# Substitutions in an antibody Fv designed against a bacterial protein

The target is a bacterial pyridoxamine 5'-phosphate oxidase N-terminal domain-containing protein.

Target sequence: MNEIYDFLKNAGTFYLATVNGNEPEVRPFGAVAVFEGKLYIVTNNKKEVYKQMKENHTIAISGMSKGKWIRVKGQVEEDTRREARVAMMEENTVSLSKMYTVDDNLMTVFKFVNGSGTVYSFTEEPVTFLF

Starting Fv, numbered sequentially along each chain: VH: QVQLQQSGPRLVRPSQTLSLTCAISGDSVSSGSGAWSWIRQSPSRGLEWLGRTQVSPLWGDDYAVSVKSRITVNPDTSRNQFTLQLNSVTPEDTALYYCARSFIIHDGPFHIFDYWGQGTLVTVSS VL: QSALTQPASVSGSPGQSITISCTGTSSDIGFDDYVSWYQQHPDKAPKVLLYEVEDRISGVSSRFSGSKSGNTASLTISGLQAEDQADYHCSSLDDGFNTVFGGGTKLTVL

Predicted structure:
């Protein structure tokens, strides 16, 4: 799990895919955190991506860093606890504090409850890490 | 707290290169979630985005069409700063120049300038 | 730049509401919802107030609201106060993801 976090953090921008009925949708994301040993992502409850992850917890992520790329697949669940939002805010204060407060009833965080990430390169065998 | 501190000359002669520097504290120029832009302001044109540099290879550097042939925006990770180079300036390049950060958190491209430098008034004249 | 058109000036009295328009094309404001509004006091850098048409930056008063219809975005300031006197700039991404700005609007509070 730490290897997946480190990769996504170093990539800075990664692409998160959701299921919308029978259609895939994908968009850029830029923030991650670790809290209670789990990987978290952030959005707000007015976004279509929020509604899609609430309806279907299956997501995928792709990202690139330093000539390598990652494929992540897994299940996410919203964590409604204040301390989870605080952990996300504290790790990403520079960007998040302009848009959210932890008690604004807008900021939402999701945690991975299972899944895997595989790191690829042109020179080495793929390596898979579990959540 | 992110702060952007600008430096550079206030007077540049026509046909020369305008070079400005933006030093960053409280964030990293190499952050993959940030993009670093130059924006200028004049009474006749208002605010004008000039270009940005991004660490992520998927986004690359982008420049406004009006200056694309003359501009370069470069990060300097060793000094945690980024620079503007605008070649072959004319008096029409006289403006108040700002550096600014934009960022991505979720669901969208870099479209919000959340931190700005203090501004540098640059005059281009003989 | 002719991408986004704002009125040059607007005025209002304390307590009134005013609206500043920002008109573009189907290639910018009409393309997607990446519209932002900036406030700029004299001798200061711009400060973002709203993004994605209607979303307020944390700490911005609910007196500031945004909307969009077709190719025109609007900033509405209700309950005008003296400190609202400033220049206001709209911006949008175009369909190439370049930022374009409006010409700016000077708001005078009388």
């Amino acid at each position: 799990m730490n290897e997946i976090y480190d990769f996504l953090k170093n990539a800075g921008t990664f692409y998160l895919a959701t299921v919308n009925g029978n259609e895939p949708e994908v968009r850029p994301f830029g923030a991650v955190a670790v809290f209670e040993g789990k990987l978290y992502i952030v959005t707000n409850n007015k976004k279509e991506v929020y509604k899609q992850m609430k309806e279907n917890h299956t997501i995928a992520i792709s990202g690139m860093s330093k000539g390598k790329w990652i494929r992540v697949k897994g299940q996410v669940e919203e964590d409604t606890r204040r301390e989870a939002r605080v952990a996300m805010m504290e790790e990403n204060t520079v960007s998040l504090s302009k848009m959210y407060t932890v008690d604004d009833n807008l900021m939402t965080v999701f945690k991975f409850v299972n899944g895997s990430g595989t790191v690829y390169s042109f020179t080495e065998e793929p390596v898979t890490f579990l959540f | 707290q992110v702060q952007l501190q600008q430096s550079g000359p206030r007077l540049v002669r026509p046909s020369q290169t305008l070079s400005l520097t933006c030093a960053i504290s409280g964030d990293s120029v190499s952050s993959g979630s940030g993009a670093w832009s130059w924006i200028r302001q004049s009474p006749s044109r208002g605010l004008e985005w000039l270009g940005r540099t991004q660490v992520s290879p998927l986004w690359g550097d982008d420049y406004a069409v009006s200056v694309k042939s003359r501009i370069t925006v470069n990060p300097d990770t060793s000094r945690n700063q980024f620079t503007l180079q605008l070649n072959s300036v004319t008096p029409e390049d006289t403006a108040l120049y700002y550096c600014a950060r934009s960022f991505i958190i979720h669901d969208g491209p870099f479209h919000i300038f959340d931190y700005w430098g203090q501004g540098t008034l640059v005059t281009v004249s003989s | 730049q002719s991408a986004l058109t704002q009125p040059a000036s607007v005025s209002g009295s304390p307590g009134q509401s005013i609206t500043i328009s920002c008109t573009g094309t189907s290639s910018d404001i009409g393309f997607d919802d990446y519209v932002s509004w900036y406030q700029q006091h004299p001798d200061k850098a711009p400060k973002v107030l709203l993004y994605e048409v209607e979303d307020r930056i944390s700490g911005v008063s609910s007196r500031f609201s945004g909307s969009k219809s077709g190719n025109t975005a609007s900033l509405t300031i209700s309950g005008l106060q003296a400190e609202d006197q400033a220049d206001y700039h709209c911006s949008s991404l175009d369909d190439g993801f370049n930022t374009v700005f409006g010409g700016g609007t000077k708001l005078t509070v009388l």

All structures and binding changes described here come from computation, not experiment.

## Heavy Leu58Trp + Ile105Asn + His106Tyr

Heavy Leu58Trp + Ile105Asn + His106Tyr scores far below the starting design, the initial parent. In the parent, heavy Leu58 touches target Tyr15 and Met64, heavy Ile105 lies against target Leu96 and Met99, and heavy His106 hydrogen-bonds to target Tyr100. The variant cannot be placed reliably, so crowding and lost hydrophobic contact are only possible explanations.

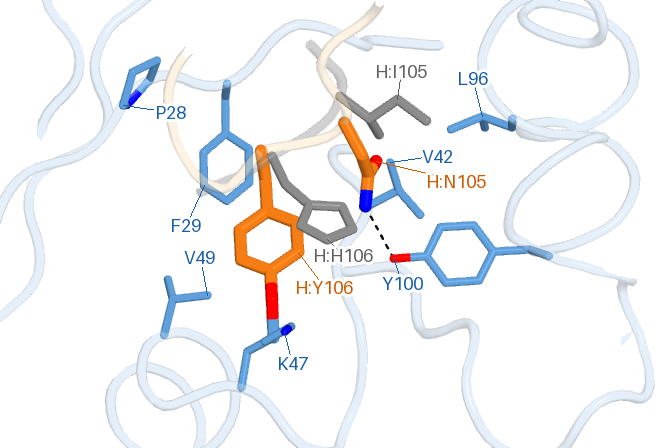
Heavy His106Tyr + Ile105Asn, with old side chains gray, new ones orange, and target residues including Phe29, Leu96 and Tyr100 blue. Here and below, any dashes link polar atoms that lie close in one sampled model; a bond that most other predictions lack is treated as absent in the text.

## Heavy Trp59Tyr + His106Arg + Tyr115Phe

Heavy Trp59Tyr + His106Arg + Tyr115Phe is computed to be strongly unfavorable, and no dependable complex emerges. The original residues hydrogen-bond to target Tyr15, Tyr100 and the Val94 backbone, respectively. Arginine may suit the surroundings of positively charged target Lys47 poorly, although its effect is not isolated.

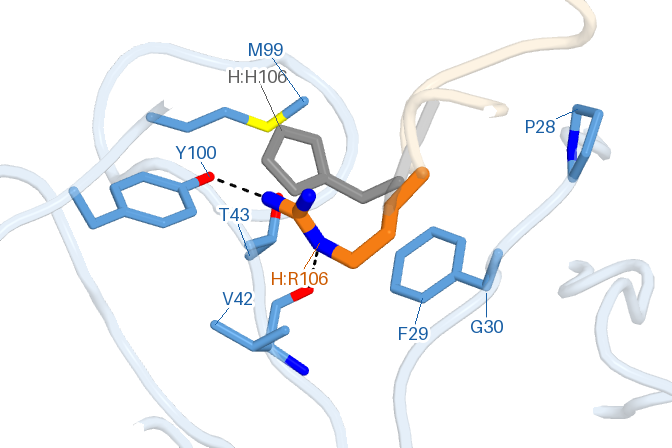
Heavy His106Arg with target Phe29, Thr43 and Tyr100.

## Heavy His106Asp + light Phe31Leu

Heavy His106Asp + light Phe31Leu scores about level with the parent and is not kept. The aspartate gains a salt bridge to target Lys47 and a hydrogen bond to target Thr43, but loses histidine's contacts with target Val42 and Tyr100, perhaps an even exchange. Light position 31 makes no lasting contact with either side chain.

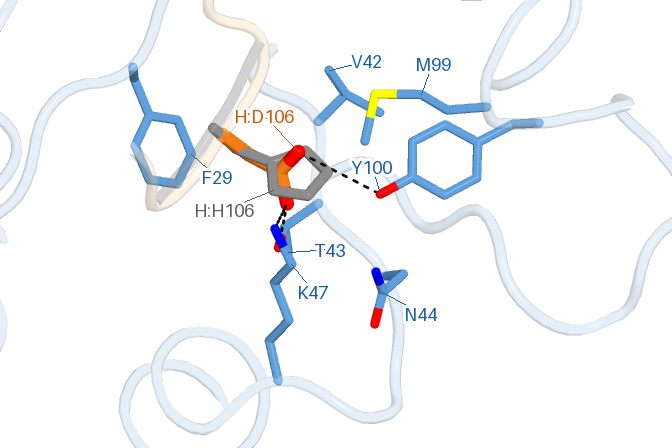
Heavy His106Asp with target Thr43, Lys47 and Tyr100.

## Light Tyr51His + Glu52Tyr

Light Tyr51His + Glu52Tyr is expected to reduce affinity. Light position 51 still touches target Met99, but light Tyr52 merely rests against target Lys47, where glutamate forms a salt bridge. Losing that charge pair plausibly contributes.

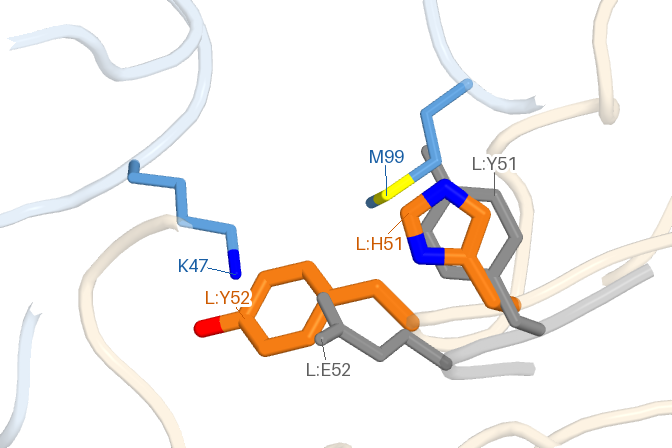
Light Tyr51His + Glu52Tyr with target Lys47 and Met99.

## Heavy Trp59Tyr + Asp107Trp

With heavy Trp59Tyr + Asp107Trp, the design scores far below the parent. Heavy Trp59 ordinarily contacts target Tyr15 and Pro28, while heavy Asp107 lies against target Arg27 and Lys47. A bulky, uncharged ring may fit that basic patch badly, but no trustworthy model is available to check.

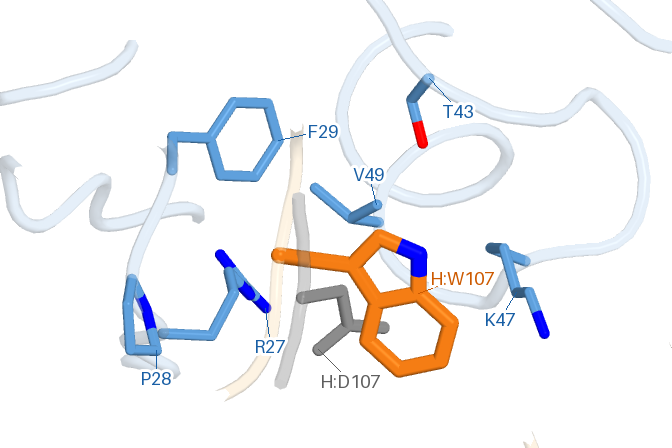
Heavy Asp107Trp with target Arg27, Pro28 and Lys47.

## Heavy Ser33Asn + His106Asp

Heavy Ser33Asn + His106Asp is computed to be roughly neutral, and the parent stands. The asparagine adds a hydrogen bond to the target Gly30 backbone, and the aspartate bonds to target Thr43, Asn44, Lys47 and Tyr100. Packing lost elsewhere, at target Tyr15, Pro28 and Val94, may offset these gains.

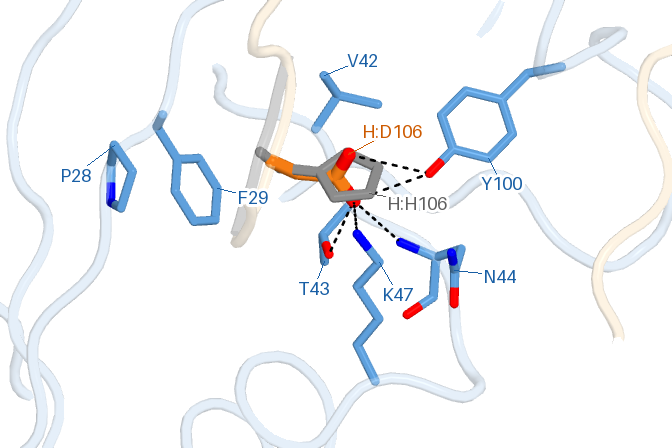
Heavy His106Asp with target Thr43, Asn44 and Lys47.

## Heavy Ser33Asn + Ser56Asn

Heavy Ser33Asn + Ser56Asn is expected to enhance affinity and becomes the parent. Whereas heavy Ser33 only touches target Gly30, asparagine hydrogen-bonds to that residue's backbone and to target Ser95. Heavy position 56, previously without steady contact, bonds to the target Ala11 backbone. The longer amides may reach partners that serine cannot. Heavy Asp107 also gains a salt bridge to target Arg27.

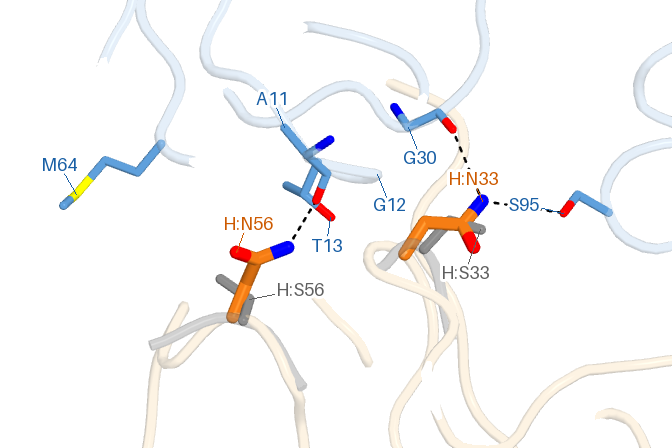
Heavy Ser33Asn + Ser56Asn with target Ala11, Gly30 and Ser95.

## Heavy Tyr115Phe + light Tyr51Leu + light Ile57His

Heavy Tyr115Phe + light Tyr51Leu + light Ile57His scores far below the new parent. The replaced residues cover target Lys98 and Met99, so reshaping them may spoil the fit to this helix. The variant's binding mode is too uncertain to confirm this.

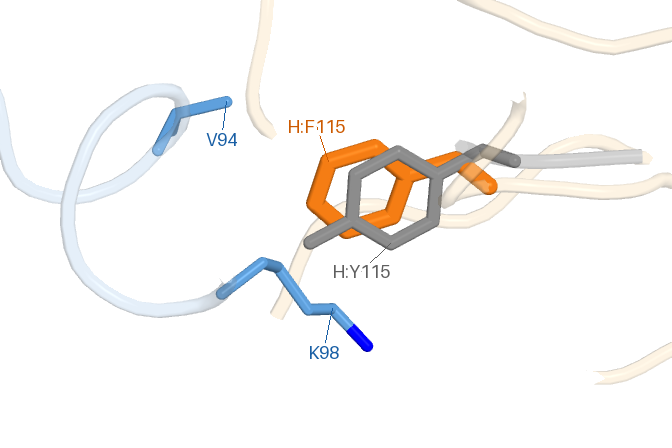
Heavy Tyr115Phe with target Val94 and Lys98.

## Heavy Asn33Thr + His106Leu

Heavy Asn33Thr + His106Leu is expected to reduce affinity sharply and yields no reliable structure. Leucine cannot reproduce histidine's hydrogen bond to target Tyr100, and threonine may be too short to reach target Gly30 and Ser95 as asparagine does. Either could matter.

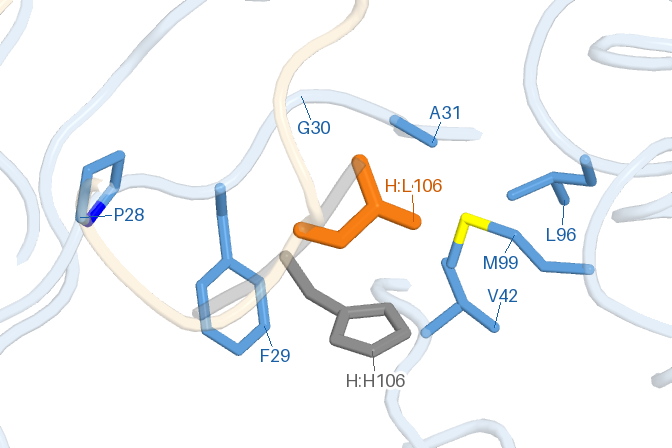
Heavy His106Leu with target Phe29, Val42 and Met99.

## Heavy Val55Tyr + Asp114Leu

Heavy Val55Tyr + Asp114Leu is computed to be strongly favorable, and both substitutions carry forward. Heavy Asp114 bonds to target Lys98 through its own backbone, whereas leucine nestles against target Lys98 and Met99. Nonpolar contact with methionine and lysine's hydrocarbon stem may help. Heavy position 55 has no steady contact before or after, though an indirect contribution remains possible. Meanwhile, heavy Asn33 and Asn56 lose their bonds to the target backbone.

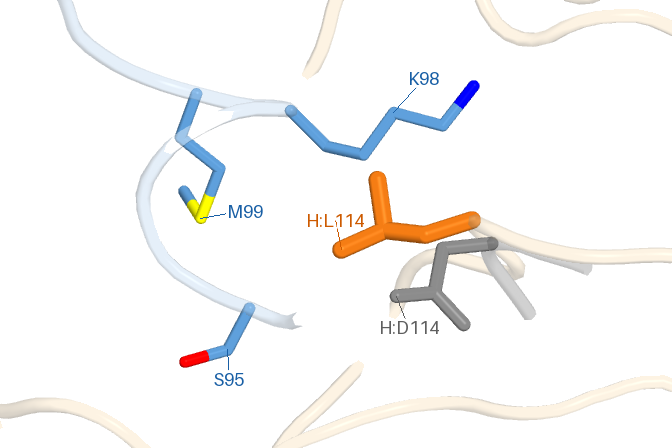
Heavy Asp114Leu with target Ser95, Lys98 and Met99.

## Heavy Asn33Ser + Asn56Ser + Leu114Asp

The reversion heavy Asn33Ser + Asn56Ser + Leu114Asp scores far below the parent. Packing against target Gly12, Lys98 and Met99 gives way to glancing contacts at the restored positions. Only heavy Tyr55 still differs from the start, so it appears insufficient alone to sustain the predicted gains.

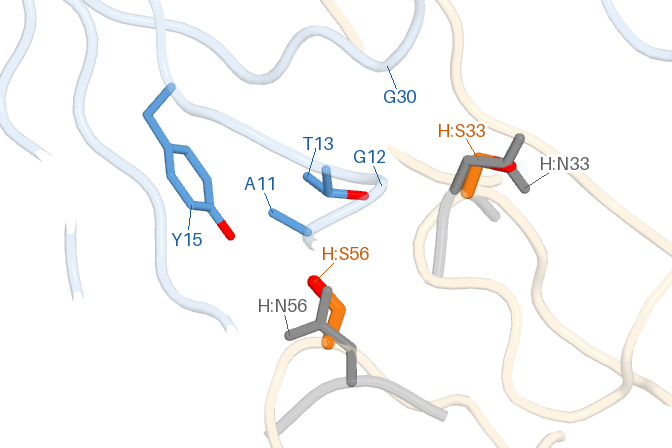
Heavy Asn33Ser + Asn56Ser with target Gly12, Thr13 and Gly30.

## Heavy His106Asp + Asp107Glu

Heavy His106Asp + Asp107Glu is expected to leave affinity about unchanged and is not adopted. Heavy Asp106 again adds polar bonds to target Thr43, Asn44 and Lys47. The longer heavy Glu107 keeps its contacts with target Arg27 and Pro28 but leaves target Lys47, possibly cancelling a benefit.

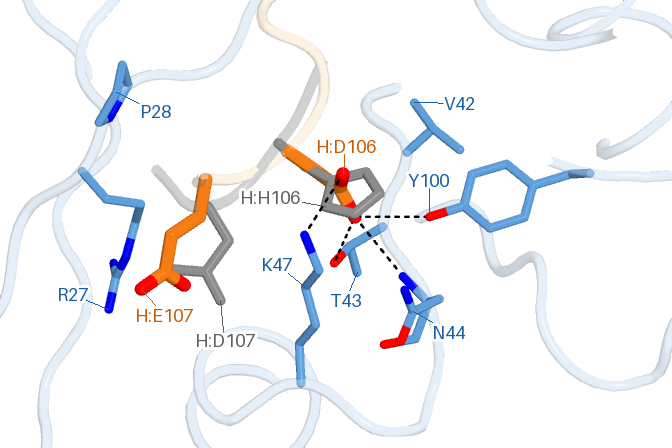
Heavy His106Asp + Asp107Glu with target Arg27, Thr43 and Lys47.

## Heavy His106Asp + heavy Leu114Ala + light Ile57Ala

Heavy His106Asp + heavy Leu114Ala + light Ile57Ala scores above the parent and replaces it. The aspartate preserves the hydrogen bond to target Tyr100, adds others to target Thr43 and the Asn44 backbone, and pairs with target Lys47. Heavy Ala114 retains contact with target Lys98 but not Met99, while light position 57 remains marginal. Elsewhere, light Glu54 gains a salt bridge to target Lys46. Since earlier variants with this aspartate are neutral, the gain may depend on the combination, perhaps because the alanines let the Fv settle differently.

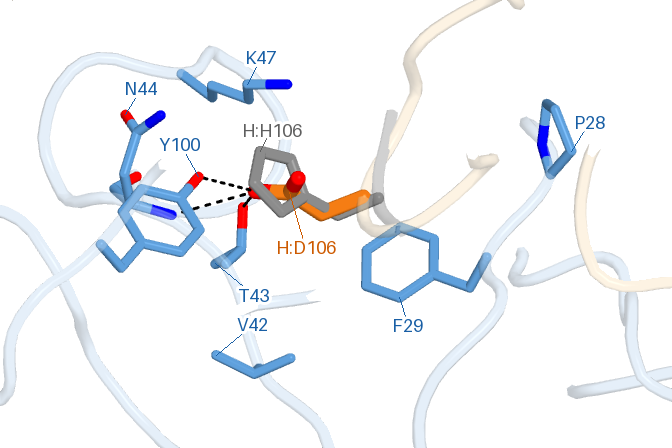
Heavy His106Asp with target Thr43, Asn44, Lys47 and Tyr100.

## Heavy Phe103His + Tyr115Trp

Heavy Phe103His + Tyr115Trp is computed to be highly unfavorable. The histidine gives up phenylalanine's packing against target Val94, instead touching target Met99 and bonding to the target Ser95 backbone. Tryptophan preserves tyrosine's contacts with target Val94 and Lys98. These local changes do not readily explain so large a drop, but contacts lost elsewhere, at target Thr13 and Lys46, may contribute.

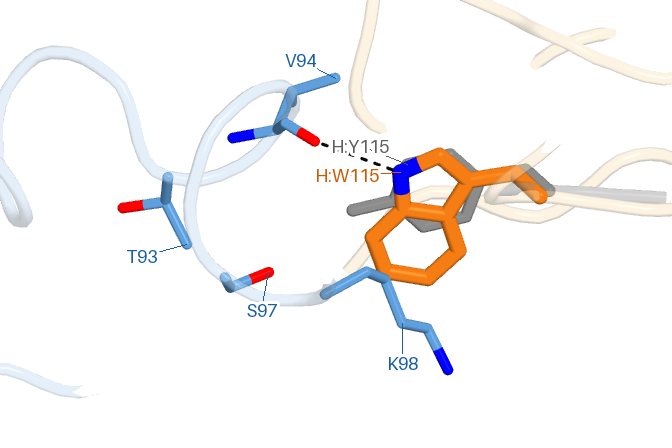
Heavy Tyr115Trp with target Val94 and Lys98.

## Heavy Asp106His + Asp107Glu

Heavy Asp106His + Asp107Glu is expected to reduce affinity greatly. Histidine still bonds to target Tyr100 but forfeits the polar bonds to target Thr43, Asn44 and Lys47. Heavy Glu107 makes the same contacts as its predecessor, which points to the lost network as the likelier cause without proving it.

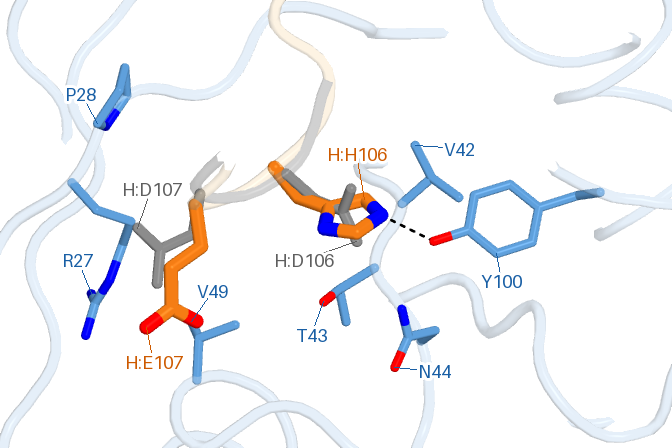
Heavy Asp106His + Asp107Glu with target Arg27, Thr43 and Asn44.

## Light Asp55Asn + Asn98Gln

For light Asp55Asn + Asn98Gln, the computed effect is negligible, and the parent is retained. Light position 55 trades its salt bridge with target Lys46 for a hydrogen bond and adds contact with target Leu106, which may compensate. Light position 98 has no stable target partner in either form.

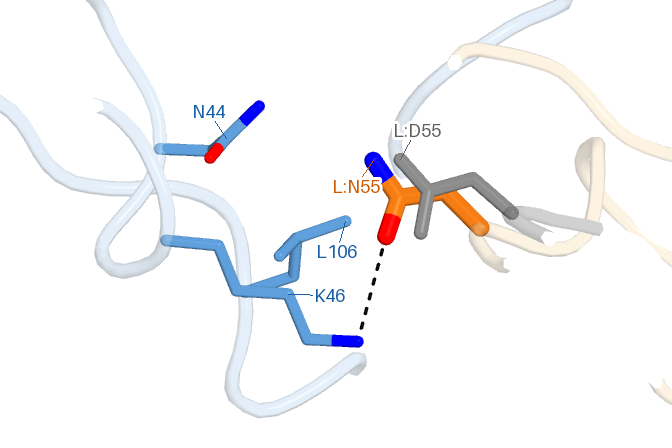
Light Asp55Asn with target Asn44, Lys46 and Leu106.

## Final design and target preferences

The best design scores far above the start and has a confidently predicted interface. It carries heavy Ser33Asn + Val55Tyr + Ser56Asn + His106Asp + Asp114Ala, together with light Ile57Ala.

Final Fv: VH: QVQLQQSGPRLVRPSQTLSLTCAISGDSVSSGNGAWSWIRQSPSRGLEWLGRTQYNPLWGDDYAVSVKSRITVNPDTSRNQFTLQLNSVTPEDTALYYCARSFIIDDGPFHIFAYWGQGTLVTVSS VL: QSALTQPASVSGSPGQSITISCTGTSSDIGFDDYVSWYQQHPDKAPKVLLYEVEDRASGVSSRFSGSKSGNTASLTISGLQAEDQADYHCSSLDDGFNTVFGGGTKLTVL

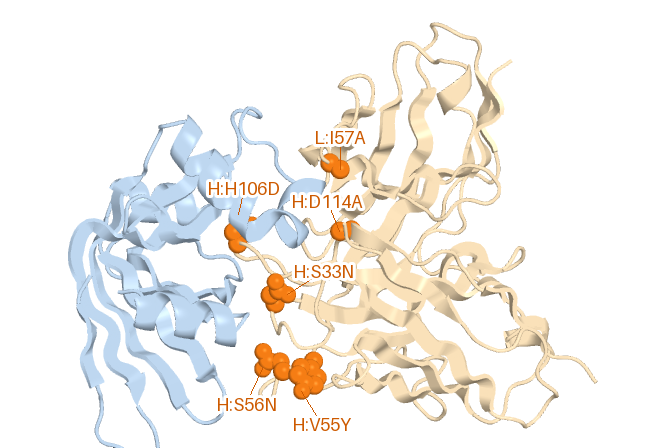
The final complex, with the target pale blue, the binder pale orange and side chains differing from the start as orange spheres.

The predictions favor an interface centered on heavy CDR-H3. Hydrophobic heavy Phe103, Ile104 and Ile105 cover target Pro28, Phe29 and the helix around Ser95, while heavy Ile105 and Asp107 pair their backbones with target Gly30 and Pro28. Heavy position 106 appears to need a compact polar side chain, with aspartate favored in the final setting. Acidic light residues 52, 54 and 55 complement target Lys47 and Lys46, although asparagine is tolerated at light 55.

Beside target Lys98 and Met99, the best-scoring designs have nonpolar leucine or alanine at heavy 114 and keep heavy Tyr115 and light Tyr51. Asparagines at heavy 33 and 56 are favored as a pair, though their hydrogen bonds do not persist.

The predictions discourage tyrosine, arginine or leucine at heavy 106, tryptophan at heavy 107, polar replacements at heavy 103 or 105, and loss of heavy Trp59 or light Glu52. Each caution rests on combined substitutions, so the individual effects remain uncertain.